# Side-chain replacements in a nanobody directed at a phage XkdN-like protein

The starting design was a 114-residue nanobody (VHH) that sat with all three CDR loops against a largely helical face of its target, a phage XkdN-like protein or possibly one domain of it.

Target sequence: MQEAFYKENAKAFRERECSIAPRFQRDGKEMLWKIRAISQAENAEIWKKSGEDPKRYESMVLAASVVFPDLKGADLQDSYGVMGAENLLEKMLTAGEFASLQEAVEAVNQ

Starting nanobody: QVQLVESGGGLVQVGGSLRLSCVVSGSEFRSAVIGWYRQAPGKRREMVADIYAFGFTDYAGSVKGRFTISRDNAKKTSYLQMNNVKPEDTGVYYCRLLLDSEYWGQGTQVTVSS

The predicted pose of the binder on its target:
């Protein structure tokens, strides 16, 4: 039935809670990250905004895919001395944690 | 030094299938945009398909639904699966890697015959 394809009848994009960086904890418990899929329209927009630079594009897709923690939060960015969600990720994560985020984002968009 | 080596080209009958491969060495692969382009005699090189980090793809209208681009980051390889080929698909197919610079392979010939 064609109505199944209407926006109001479709399920929302896939989200996943993932262990990305265990060293971020509250009360001794790891804070999981929430990662979402990106629409093709969002992907195309990010590619253009990146200046068609593959490394900048990759960072921007990573930042856009994170639902929690809120990478756009001013207090969070200020705590790392940066402006911008993609810059925040580079300062806040170890290389291994960053790689874990890349893998999670790749998986959610399969 | 960055190298791109295409393979899998050849003669294929109209309506048939062919799979092209591009093996990349000497460069980061995961972050790169990998593309397949083609050139028929007397025509300019045209985009066929691109695949981005995280697996997003884009296709030329003329191949949409018939061709599928994919990547295997572990093998540093991109594939172009060509199904239901048409005479206008004839040409030299080039692999393109875009990262800090643009890199091209030597090309592999695809010839569609009836």

Residues are numbered sequentially along each chain, without an antibody numbering scheme. All structures and changes in binding were computed, and none was checked by experiment.

From CDR2, F54 lay against target E58, V61, L62, Q102, V105 and E106, F56 against target I38, N43 and N109, and Y52 against target W47 and Y57. Binder V33 and L98 shared target W47 and P54, while L99 rested on target K55. CDR1 added salt bridges from E28 to target K55 and from R30 to target E106, and a hydrogen bond from S31 to target E58.

At each step, a script made replacements in the best nanobody so far, called the parent, and the variant was compared with it.

## 1. Y52D

Y52D put a short acid in place of the CDR2 ring that rested on target W47 and Y57. The predicted binding call was a large loss. No reliable pose emerged. Aspartate probably covered too little of the two aromatic rings, and its charge would be costly to bury.

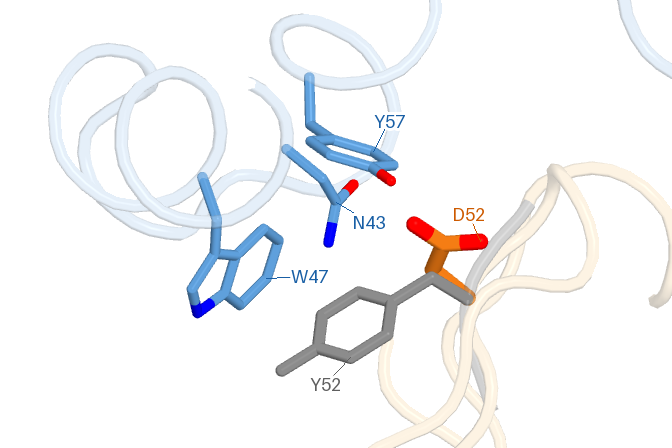
Y52D laid onto the parent's pose near target N43, W47 and Y57, with the old side chain gray, the new one orange and target residues blue. Only one of the repeated predictions is pictured each time, with dashes for its possible hydrogen bonds; some don't hold up in repeat predictions, and the text doesn't count them.

## 2. S31A and V33I

In CDR1, S31A removed the hydroxyl bonded to target E58, and V33I enlarged a side chain touching target W47 and P54. The pair was predicted to destabilize the complex greatly. The variant could not be placed with confidence. A lost hydrogen bond or crowding could have been responsible.

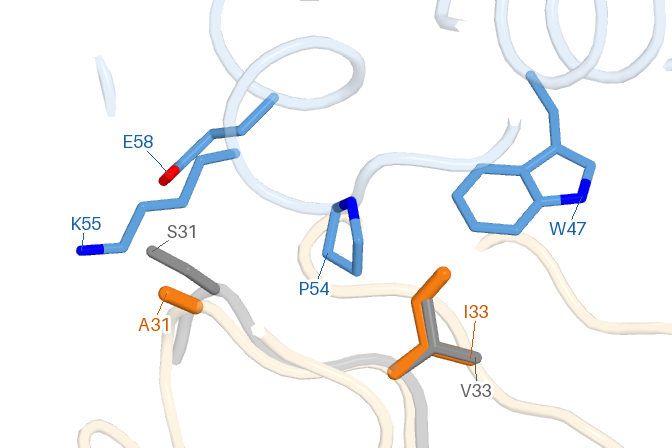
S31A and V33I laid onto the parent's pose, with target W47, P54, K55 and E58.

## 3. F56H and L98H

Histidine replaced both F56, which contacted target I38, N43 and N109, and L98, which contacted target W47 and P54. The variant was predicted to be a much worse binder. Its pose was uncertain. Two hydrophobic contacts had become more polar at once, so neither could be singled out.

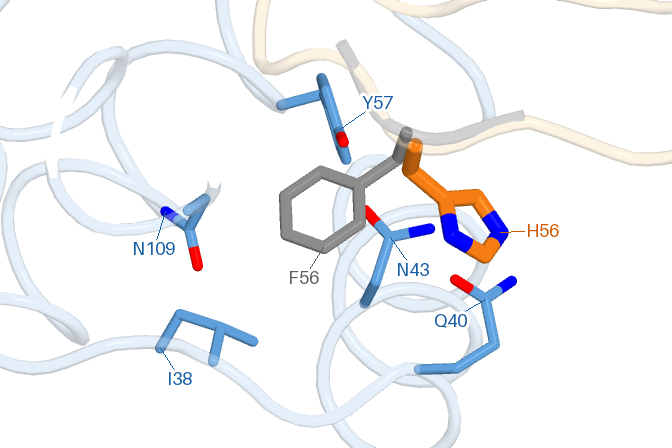
F56H laid onto the parent's pose, with target I38, Q40, N43, Y57 and N109.

## 4. T57I

T57I altered a CDR2 residue that only grazed target Q40. The computed binding call was essentially no change. Isoleucine made no lasting contact, although binder R30 now touched target Q102. The side chain probably lay too far out to matter, and the parent was kept.

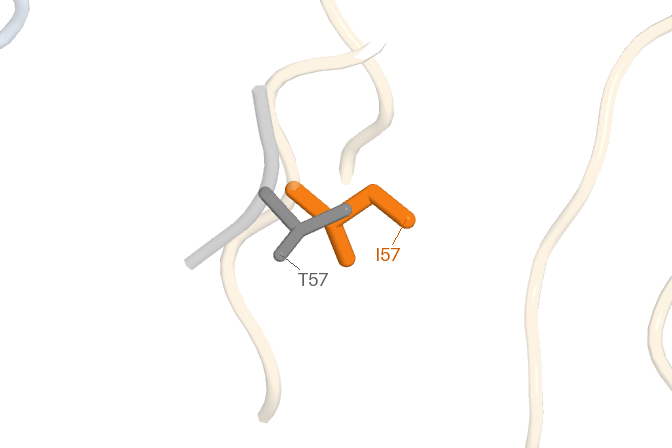
T57I, with no target residue near enough to be drawn.

## 5. F54Y and F56Y

Hydroxyls were added to two CDR2 rings: F54, in the patch around target V61, L62 and V105, and F56, beside target I38, N43 and N109. The modelled outcome was a strongly destabilized complex. No dependable pose was found. At least one hydroxyl may have lacked room or a partner, but this step could not show which.

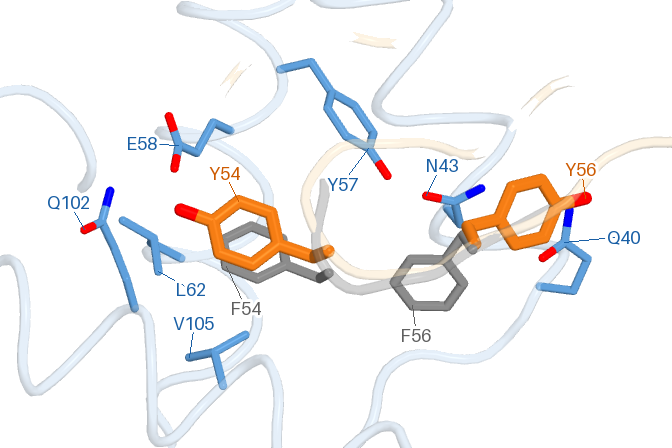
F54Y and F56Y laid onto the parent's pose, with target Q40, N43, Y57, E58, L62, Q102 and V105.

## 6. S31W

S31W exchanged the small hydrogen-bond donor facing target E58 for the largest aromatic side chain. Prediction marked this as a far poorer binder. The variant had no well-defined placement. A rigid indole probably could not reproduce serine's bond in the space available.

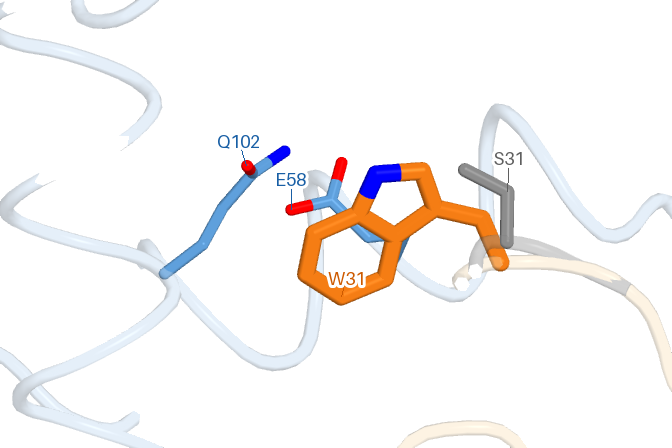
S31W with target E58 and Q102.

## 7. S31Y

S31Y replaced the same serine, the partner of target E58, with a phenol ring. The predicted binding call was a loss. Tyrosine lay against E58 without the hydrogen bond, and both binder E28 and L99 lost hold of target K55. The ring appeared to disturb the neighboring contacts.

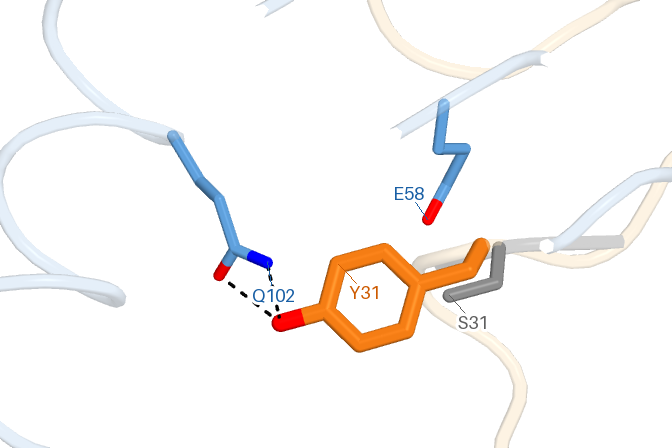
S31Y with target E58 and Q102.

## 8. Y52R and F54L

Y52R changed the residue on target W47 and Y57, while F54L shrank the one spanning the patch around target V61. Together they were predicted to leave the complex about as stable as before, and the parent stayed.

R52 still lay on both rings, as arginine's long chain and flat cationic tip can. L54 kept target E58, V61, L62 and Q102 but not V105 or E106. Binder F56 gained target V61, and L98 lost target W47. Both replacements may have been tolerated, or their effects may have cancelled.

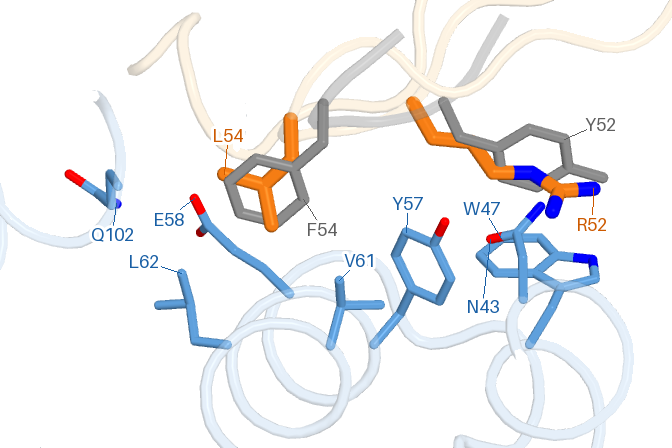
Y52R and F54L with target N43, W47, Y57, E58, V61, L62 and Q102.

## 9. A53V and F54T

A53V enlarged a CDR2 residue that brushed target Y57, and F54T removed the ring from the patch around target V61. The variant was expected to bind much less well. No convincing pose resulted. Threonine was probably too small and polar for the patch, though valine may also have crowded the loop.

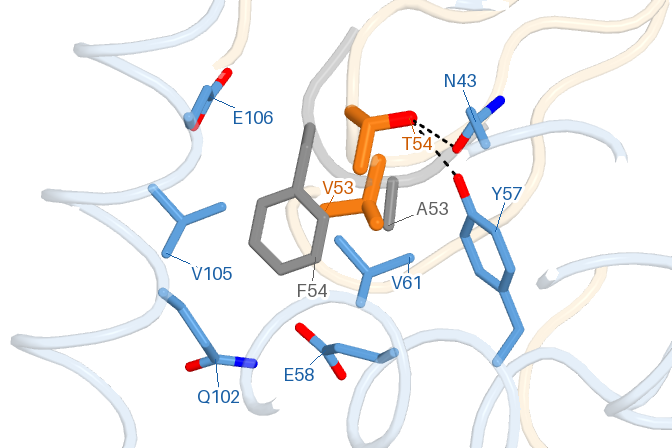
A53V and F54T with target N43, Y57, E58, V61, Q102, V105 and E106.

## 10. R30N and F54I

R30N removed the charge paired with target E106, and F54I put a branched aliphatic side chain in the ring's patch. The computed binding call was a loss. N30 formed a backbone hydrogen bond with target Q102, while I54 reached only target V61, V105 and E106. The missing salt bridge and the reduced packing were both plausible causes.

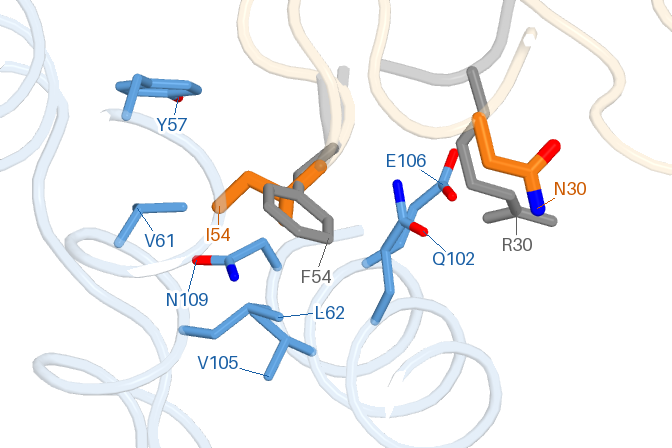
R30N and F54I with target Y57, V61, L62, Q102, V105, E106 and N109.

## 11. L99D

L99D placed an acid where the CDR3 leucine had rested on target K55. It was predicted to destabilize the complex severely. The pose could no longer be assigned reliably. Although opposite charges attract, this position probably needed nonpolar contact with the lysine's hydrocarbon stem.

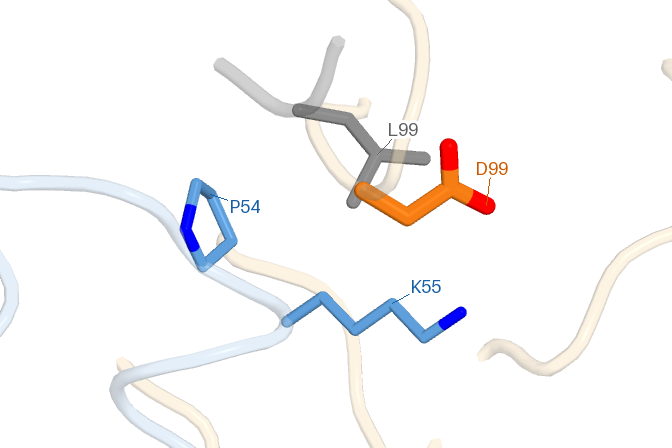
L99D with target P54 and K55.

## 12. G55R

G55R added a long basic side chain at a CDR2 position with no consistent target contact. The variant was predicted to be a better binder and became the parent. R55 lay against target E106 and formed a salt bridge with it. An unused position had apparently gained a complementary partner without displacing other contacts.

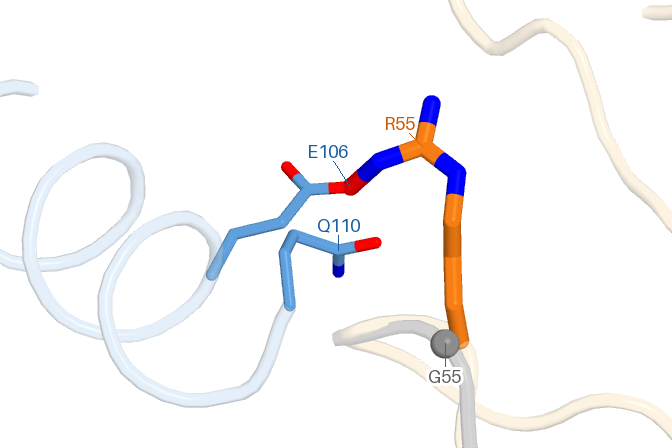
G55R with target E106 and Q110.

## 13. Y52F and S101G

Y52F removed the hydroxyl from the ring on target W47 and Y57, and S101G trimmed a CDR3 residue with no stable target contact. The predicted binding call was a gain, and both were carried forward.

F52 kept both aromatic partners, G101 stayed clear of the target, and binder D100 formed a new salt bridge with target K55. Glycine may have let CDR3 adjust, or the less polar ring may have suited its site. The two effects were not separated.

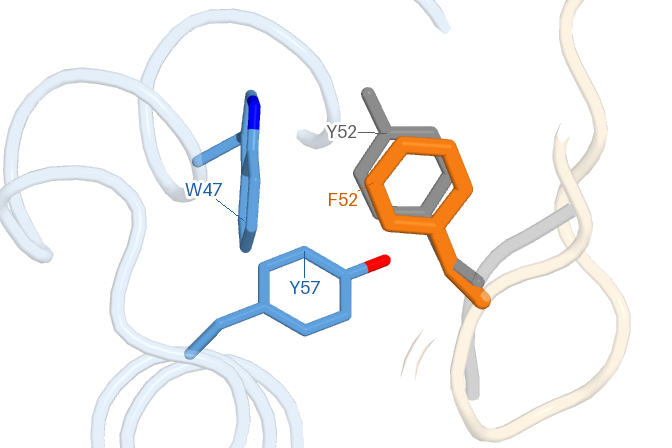
Y52F with target W47 and Y57.

## 14. F56Y

F56Y, now alone, added a hydroxyl to the ring contacting target I38, N43 and N109. It was predicted to stabilize the complex and was retained.

Y56 kept those contacts, added target V61 and hydrogen-bonded to the backbone of I38, in a target loop. Backbone hydrogen bonds also appeared between binder F54 and target N109, and between binder T57 and target Q40. The hydroxyl probably helped seat CDR2. This cast suspicion on F54Y in step 5, although the parent had changed since.

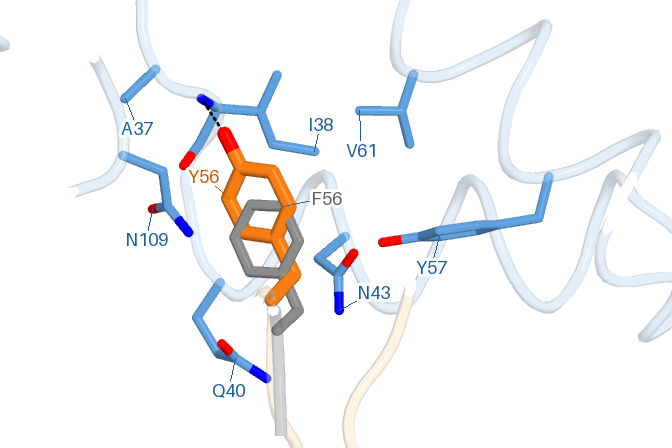
F56Y with target A37, I38, Q40, N43, Y57, V61 and N109.

## 15. Y56H

Y56H substituted a smaller ring for the tyrosine bonded to the backbone of target I38. The prediction was for a much weaker binder. H56 still touched target I38, N43 and N109 and hydrogen-bonded to N109. However, the I38 bond, the V61 contact and binder F54's backbone bond to N109 were gone. Histidine seemed too short to span the site.

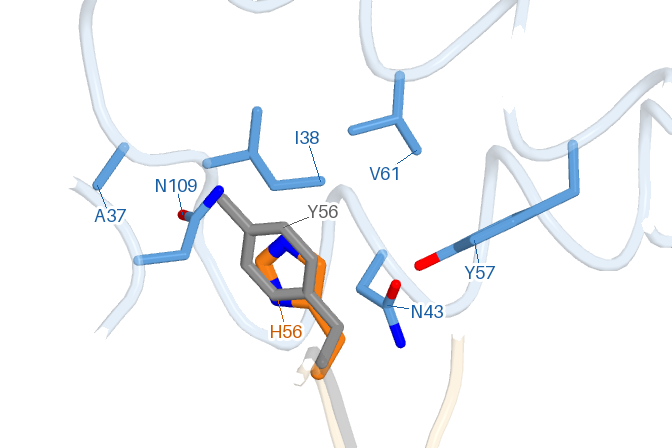
Y56H with target A37, I38, N43, Y57, V61 and N109.

## 16. F54W

F54W enlarged the ring lying among target E58, V61, L62, Q102, V105 and E106. The computed binding call was a large loss. W54 retained every contact and added a hydrogen bond to the E58 backbone. Binder A53 met target Y57, and binder E28 regained its salt bridge with target K55. These contacts did not explain the result, though a strained fit was possible.

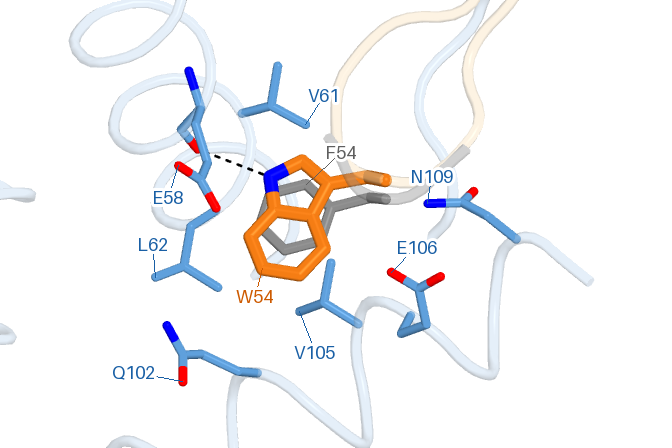
F54W with target E58, V61, L62, Q102, V105, E106 and N109.

## 17. F52N

F52N put a small amide in place of the ring on target W47 and Y57. The complex was predicted to be far less stable. No trustworthy pose remained. As aspartate had fared similarly, the likely problem was a short polar side chain, charged or not.

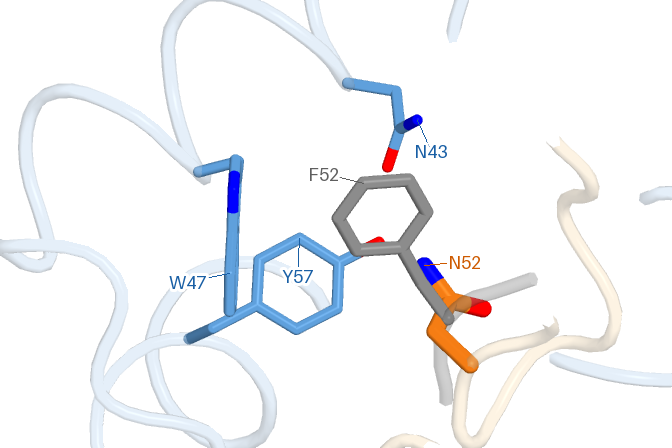
F52N with target N43, W47 and Y57.

## 18. A53T and Y56N

A53T enlarged an alanine that by now touched target E58, and Y56N removed the ring bonded to the target I38 backbone. The variant was expected to be a considerably worse binder. T53 only skimmed target Y57 and E58. N56 kept target N43 and N109 but lost I38 and V61, and binder F54's backbone bond to N109 disappeared. The resemblance to step 15 pointed to position 56, without clearing A53T.

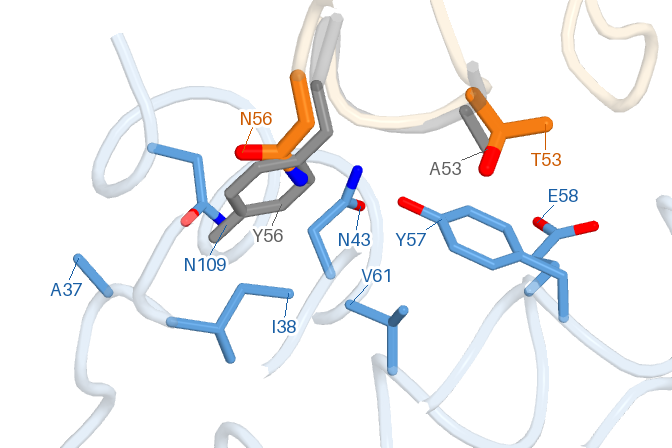
A53T and Y56N with target A37, I38, N43, Y57, E58, V61 and N109.

## 19. S31R and D100N

S31R replaced the serine bonded to target E58, and D100N neutralized the acid paired with target K55. The predicted binding call was little or no change, so neither was kept. R31 touched both target residues and formed a salt bridge with E58, while N100 held K55 by a hydrogen bond. One salt bridge may have offset the loss of another, and flexible arginine seemed to fit where rings had not.

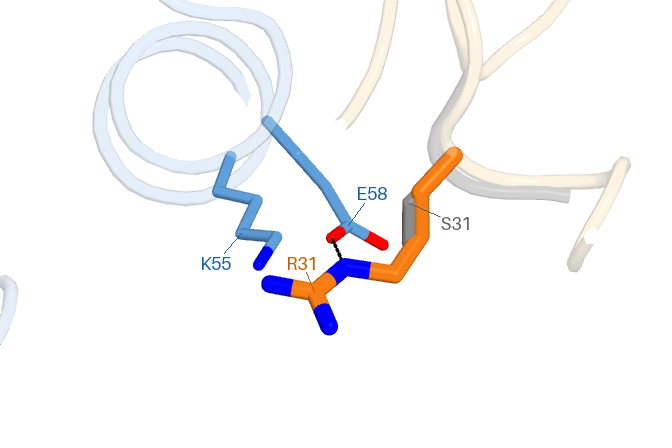
S31R with target K55 and E58.

## The final design and what the target favors

The best design came from step 14 and carried Y52F, G55R, F56Y and S101G. It was predicted to bind far better than the starting nanobody, with a confidently modelled interface.

Final nanobody: QVQLVESGGGLVQVGGSLRLSCVVSGSEFRSAVIGWYRQAPGKRREMVADIFAFRYTDYAGSVKGRFTISRDNAKKTSYLQMNNVKPEDTGVYYCRLLLDGEYWGQGTQVTVSS

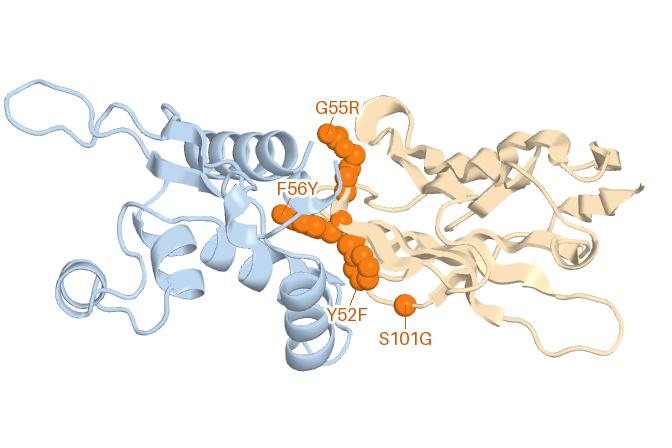
The whole final complex, with the target pale blue, the binder pale orange and side chains that differ from the start as orange spheres.

The predictions favored an interface carried by three CDR2 rings. Binder position 52 suited a broad side chain over target W47 and Y57, with phenylalanine in the best design and arginine tolerated in one pairing. Position 54 suited phenylalanine in the patch around target V61, L62 and V105, where only leucine, in that same pairing, held level. Position 56 suited tyrosine, long enough to bond to the target I38 backbone.

Around this core, the predictions favored arginines at binder 30 and 55 facing target E106, and serine or possibly arginine at 31 facing target E58. The best design also kept nonpolar V33, L98 and L99 on the target's W47, P54 and K55 surface, with D100 pairing with the K55 charge. They disfavored short polar residues at 52 and 56, tryptophan at 54, aromatic rings at 31 and aspartate at 99.